Researcher: The target is a putative esterase, possibly just one domain of it: MSLWRTVPDIEQINARQKNTIGEVLDIRFEGFDDESLTASMVVDHRTHQPYGLLHGGASVVLAETVGSVASYLCIDPSKFYCVGLEINANHLRGVRSGRVTAVARAIHIGRTTHVWDIRLTSDEGKASCVSRLTMAVVPLGENPPAR

The starting design is an antibody Fv: VH: DVQLQESGPSLVKPSQTLSLTCSVTGDSVDDLALSWIRKFPGNRLEYMGYVLNNGTAIYNPSLKSRISITRDTSKNQYYLDLNSVTTEDTATYYCANKAGPYWGQGTLVTVSA VL: DIVLTQSPATLSVTPGNSVSLSCRASQSVKSSLHWYQQKSHESPRLLIKYASELVSGIPSRFSGSGSGTDFTLSINSVETEDFGMYFCQQTYSFPYTFGGGTKLEIK

Computed backbone of the complex, before any changes:
């Protein structure tokens, strides 16, 4: 049974990264299955912290981005929108170069909240970050938020 | 360092499943992200997909539901299954770590009646 | 899919001379372009990653340049062991794709 209310369109999702932090950090969505969404992010001077390791905050940007897009694909966008409520992360291993790859899997898809488990791995396959994201699912009102 | 070795049948009949194994030695395979790549007659290379250390696999859309890439960390092995093969799947198949530089030697698989 | 076009298809060179091989992408791959060498009956060997980063253990006569859509692999003073096929690969947009190759052969 597929998790997705809207089948992910990777090309369209990537096109929506234009003029966002996702473009700046070179976040690229790569694929999905019935239960997960996958994206990667560059590890270079754009995402480094002062000692030349992947900035923990950049990892969180990747995790938030993948989880937020995943949440959007699980709602009816004619009736709802979703916004980030809380994210936490544990940074397990430094990464100096290449890319990190994030996989988002749902912990909970409720009427008012979504909770995502996001795991990041380096190109060598080593775990670099584990993250949990909570999204609030909000009904569109008389004055929907600006696009 | 890491050594990769493909193994499996060299001949597969049309409509069958092509099944290959990549055996990994050296550093722990629990940490390895692995790709499968094939080279057709005429030197065209195709990236088939990858599997991450957590078992998540991402596949080239051209292969759709025919492909499966899996791992067994207890055996230090990765597997490629390609269903419903045709003669157009005749190629040399390589496993490689996703980041490079480690590639297996490649194994030629011929699909023929 | 991003198409990588390599030119020339075949390049004949006398050892000791220098050559440049071209790879053009159908859309920007930024710097996510890599170069491989493949000799007869061998697996591909990574030479250059991310357009210009020389891989450890690769001779310094190999270098790469470019970004966006136009990329070049340069071999300064070609040696006899350099003959074979050369492929570019992009890893910017999935599925990752390879160029059709340039054959470097002895003149």

Modeller: All the structures and effects on binding that follow are computer predictions, not laboratory measurements.

Researcher: Numbering sequentially along the heavy chain (HC) and light chain (LC), compare LC K30R in CDR-L1 with the starting design. Which should bind more tightly?

Modeller: Neither; they are predicted to be equivalent. LC Lys30 lies near the target's Arg46, which is also positive. Arginine adds a hydrogen bond to the backbone of target Glu23 but leaves that charge pairing unresolved. The starting sequence remains the working design.

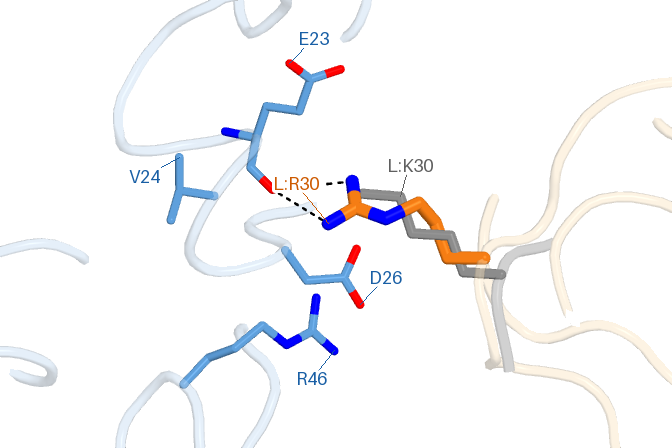
LC K30R is shown with the old side chain gray, the new one orange, and target residues including Glu23 and Arg46 blue. Here and below, any dashes link polar atoms that lie close in one sampled model; some don't hold up in repeat predictions, and the text doesn't count them.

Researcher: Should the HC I58V mutant, in CDR-H2, bind worse than the working design?

Modeller: No, the prediction is about the same. HC Ile58 rests against target Gly31 and Thr38, while valine, one carbon smaller, meets Glu30 and Thr38. Either branched side chain seems adequate, and isoleucine stays.

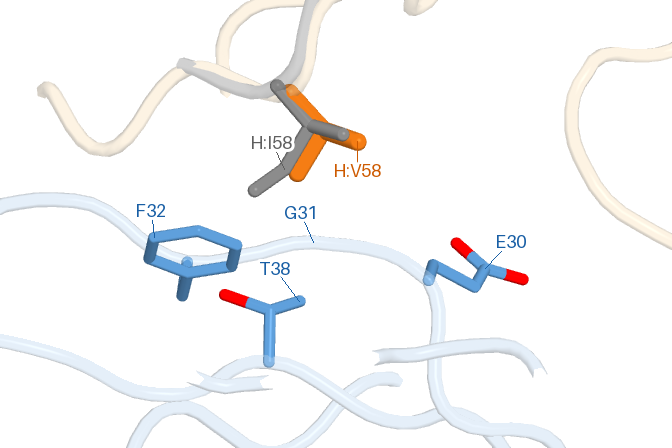
HC I58V is shown with target Glu30, Gly31 and Thr38.

Researcher: How would you rate LC S93D, in CDR-L3?

Modeller: Most likely beneficial to predicted binding. The serine only grazes Arg28, on a target strand, whereas aspartate forms a salt bridge with it. Turning a marginal contact into a pair of opposite charges probably explains the gain. LC Asp93 joins the working design.

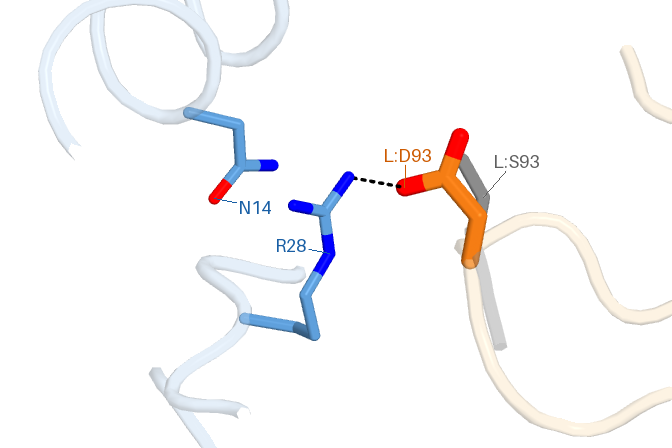
LC S93D is shown with target Asn14 and Arg28.

Researcher: On this new background, does LC K30R compromise recognition?

Modeller: No, predicted recognition is essentially unaffected. LC Lys30 now has a salt bridge with target Asp26. Arginine keeps it, packs against that residue and bonds to the Glu23 backbone, but is still near Arg46. Elsewhere, HC Lys64 gains a hydrogen bond to the backbone of target Phe32. These additions bring no clear advantage, so lysine stays.

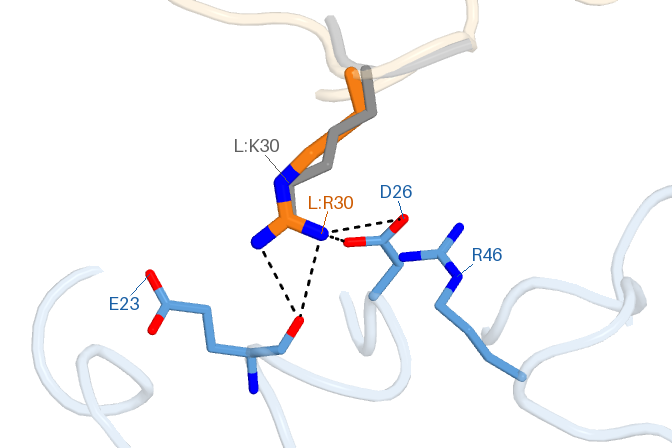
LC K30R is shown with target Glu23, Asp26 and Arg46.

Researcher: If we introduce HC N53G in CDR-H2, should we expect an improvement?

Modeller: Yes, better binding is expected. The asparagine hydrogen-bonds to the backbone of Gly125 in a target loop, while glycine makes no consistent contact, so the contacts don't explain the gain. Glycine may let the CDR settle more comfortably, but that is conjecture. The mutation is carried forward.

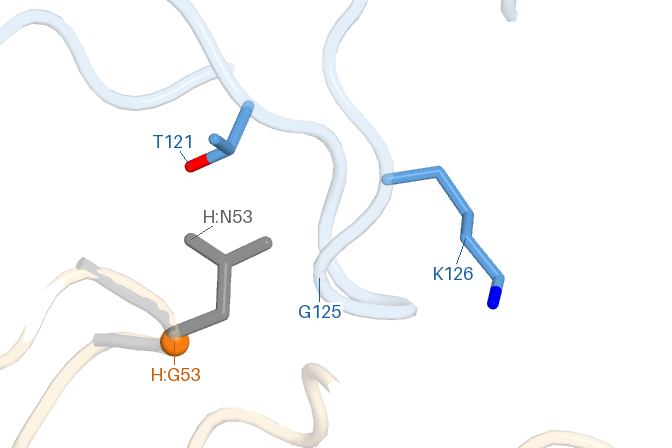
HC N53G is shown with target Thr121, Gly125 and Lys126.

Researcher: Which should bind more tightly, the LC Y92W mutant in CDR-L3 or the working design?

Modeller: The working design is predicted to. LC Tyr92 lies against target Asp26 and Arg28, and hydrogen-bonds to Arg28 through both its backbone and its side chain. Tryptophan preserves the packing and the backbone bond but loses the other bond. The larger ring apparently offers nothing to replace that polar contact, and tyrosine stays.

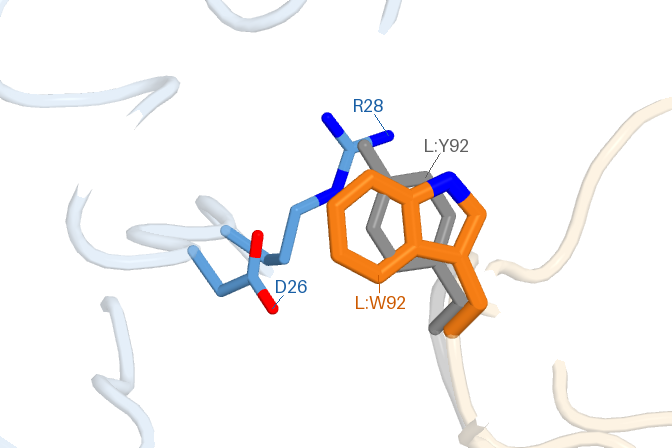
LC Y92W is shown with target Asp26 and Arg28.

Researcher: Would LC F94L, in the same loop, bind worse?

Modeller: Yes, it is predicted to be far worse. Both phenylalanine and leucine pack against target Glu30, so the contact partner alone doesn't account for the drop. Perhaps the broad, flat ring covers this stretch of strand in a way a branched side chain cannot. We keep LC Phe94.

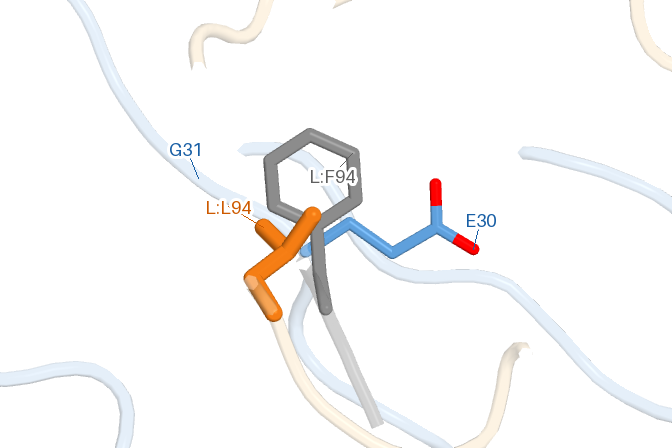
LC F94L is shown with target Glu30 and Gly31.

Researcher: How do you rate LC Y92R?

Modeller: Beneficial, according to the prediction. Arginine gives up tyrosine's hydrogen bonds to target Arg28 but still packs against it, and forms a salt bridge with Asp26. The backbone of LC Thr91 also gains a hydrogen bond to target Arg99. These gains seem to outweigh having two arginines close together, perhaps helped by the negative LC Asp93 next door. LC Arg92 enters the working design.

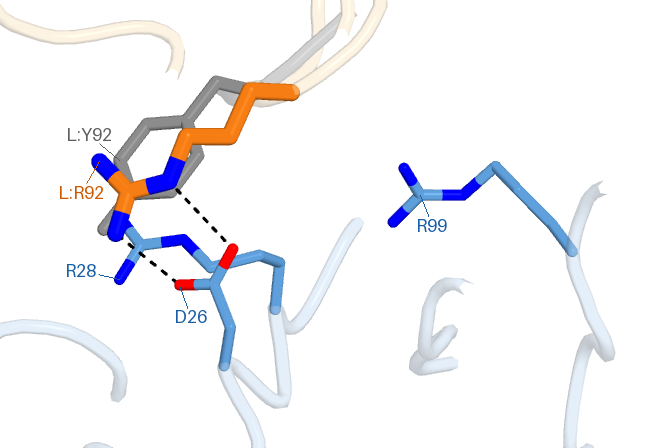
LC Y92R is shown with target Asp26, Arg28 and Arg99.

Researcher: Does LC R92K compromise recognition?

Modeller: Yes, severely, in the prediction. Lysine remains near the positive target Arg28 but loses both the packing against it and the salt bridge with Asp26. The bond from LC Thr91 to target Arg99 goes too, as does the contact of LC Tyr50 with target Val42. Positive charge alone appears insufficient; arginine's reach and flat guanidinium group probably matter. Arginine stays.

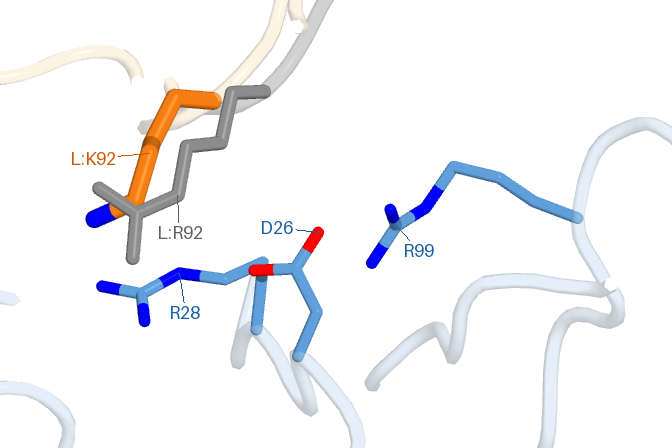
LC R92K is shown with target Asp26, Arg28 and Arg99.

Researcher: Should we expect an improvement from LC R92V?

Modeller: No, expect a steep decline in binding. Valine makes only a backbone hydrogen bond to target Arg28, and the same Arg99 and Val42 contacts disappear. LC Lys30 picks up a salt bridge with target Asp26, without rescuing the mutant. A short, nonpolar side chain seems unable to span Asp26 and Arg28, so we retain arginine.

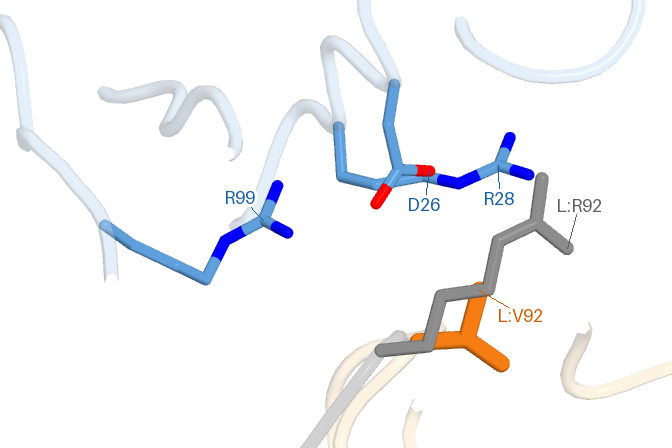
LC R92V is shown with target Asp26, Arg28 and Arg99.

Researcher: Compare HC Y50L, in CDR-H2, with the working design. Which is favored?

Modeller: The working design, by a wide predicted margin. HC Tyr50 hydrogen-bonds to target Glu30, and leucine has no hydroxyl to do that. The mutant cannot be placed reliably on the target, so its contacts are unknown. The tyrosine looks like an anchor and stays, though this mutation cannot separate the hydroxyl's role from the ring's.

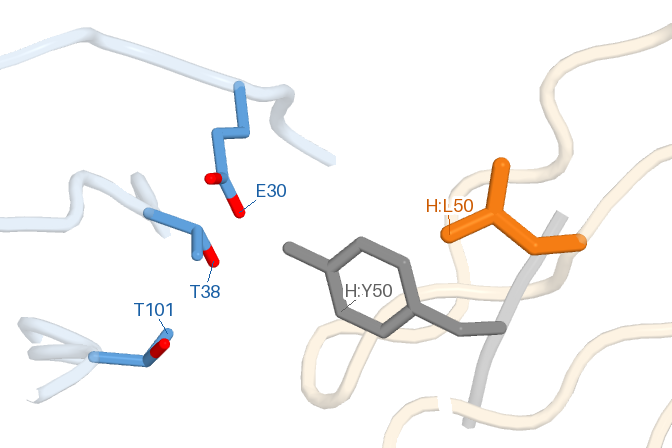
HC Y50L is shown with target Glu30, Thr38 and Thr101.

Researcher: Should the LC S32D mutant, in CDR-L1, bind worse?

Modeller: Yes, much worse, the prediction says. The serine just brushes target Val42 and Arg99. Aspartate ends up near the negative Asp26 instead of pairing with Arg99. LC Tyr50 loses its packing on target Val42 and Gly98, and LC Thr91 loses its bond to Arg99. Repulsion plausibly unsettles the whole patch, so serine stays.

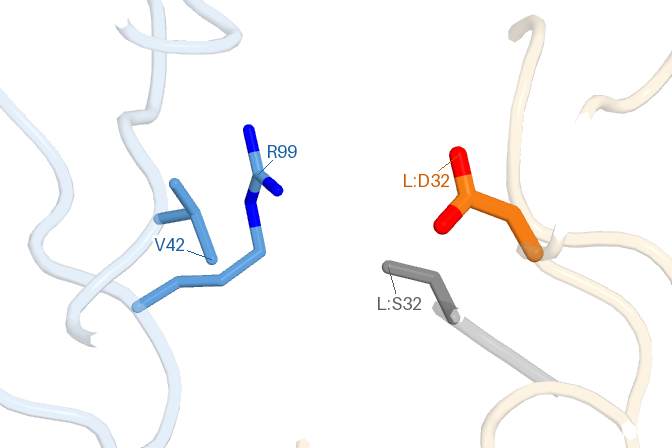
LC S32D is shown with target Val42 and Arg99.

Researcher: What is your rating of LC R92E?

Modeller: Most likely very harmful to predicted binding. Arginine's salt bridge with target Asp26 becomes impossible, and no dependable bound arrangement emerges. Glutamate might seem a good partner for target Arg28, but it would presumably face Asp26 while adjoining the acidic LC Asp93. We keep arginine.

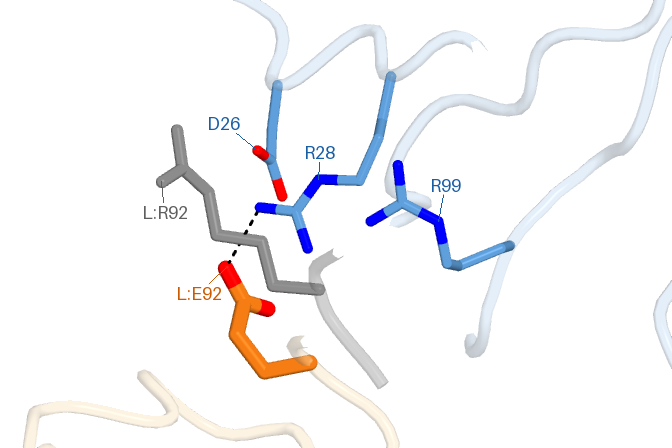
LC R92E is shown with target Asp26, Arg28 and Arg99.

Researcher: Does HC I58V compromise recognition in the current working design?

Modeller: No, it is again predicted to make no real difference. Valine keeps isoleucine's contacts with target Gly31 and Thr38 and also touches Glu30. The position seems to tolerate the small trim, and isoleucine stays.

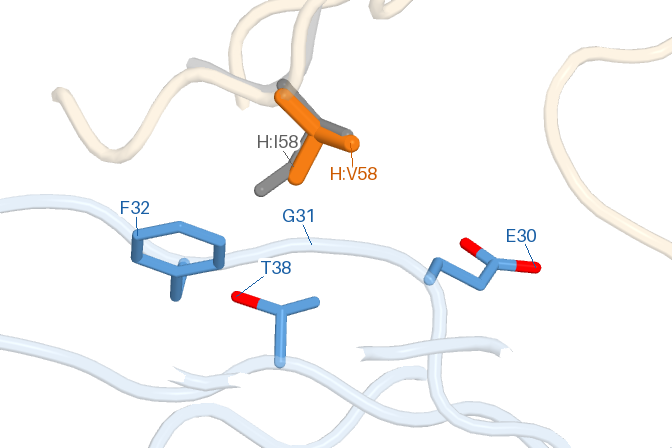
HC I58V is shown with target Glu30, Gly31 and Thr38.

Researcher: Which design comes out best overall?

Modeller: The one carrying LC S93D, HC N53G and LC Y92R. It is predicted to bind far better than the start, with a confidently modelled interface.

Its sequence is: VH: DVQLQESGPSLVKPSQTLSLTCSVTGDSVDDLALSWIRKFPGNRLEYMGYVLGNGTAIYNPSLKSRISITRDTSKNQYYLDLNSVTTEDTATYYCANKAGPYWGQGTLVTVSA VL: DIVLTQSPATLSVTPGNSVSLSCRASQSVKSSLHWYQQKSHESPRLLIKYASELVSGIPSRFSGSGSGTDFTLSINSVETEDFGMYFCQQTRDFPYTFGGGTKLEIK

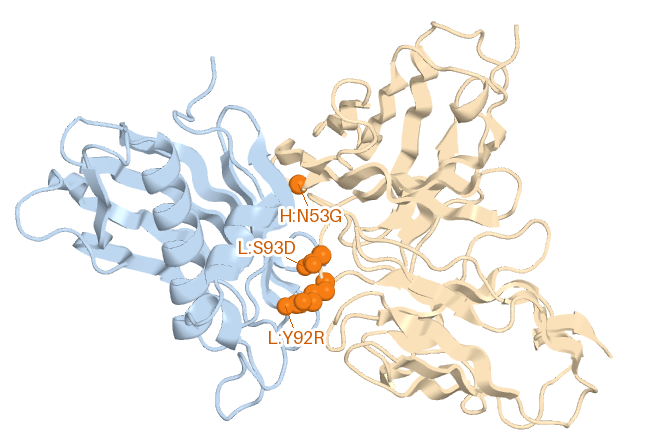
The whole final complex is shown with the target pale blue, the binder pale orange, and side chains that differ from the start as orange spheres.

Researcher: What does this target want from a binder?

Modeller: The predictions favor close chemical matching along target Asp26, Arg28 and Glu30. That means arginine at LC 92 for Asp26 and aspartate at LC 93 for Arg28. Around Glu30, they favor a phenylalanine ring at LC 94 and a hydrogen-bonding tyrosine at HC 50. LC Tyr96 also bonds to Glu30, though it is never varied.

Other unvaried residues complete the modelled interface: HC Leu52 on target Thr101, HC Thr56 on Val103 and Arg105, HC Ala99 on Asp123, LC Tyr50 on Val42 and Gly98, and LC Thr91 on Arg99. Glycine is preferred to asparagine at HC 53, while HC 58 accepts isoleucine or valine and LC 30 accepts lysine or arginine.

The predictions argue against acidic side chains near target Asp26, at LC 32 or LC 92, against leucine in place of HC Tyr50 or LC Phe94, and against tryptophan, valine or even lysine at LC 92.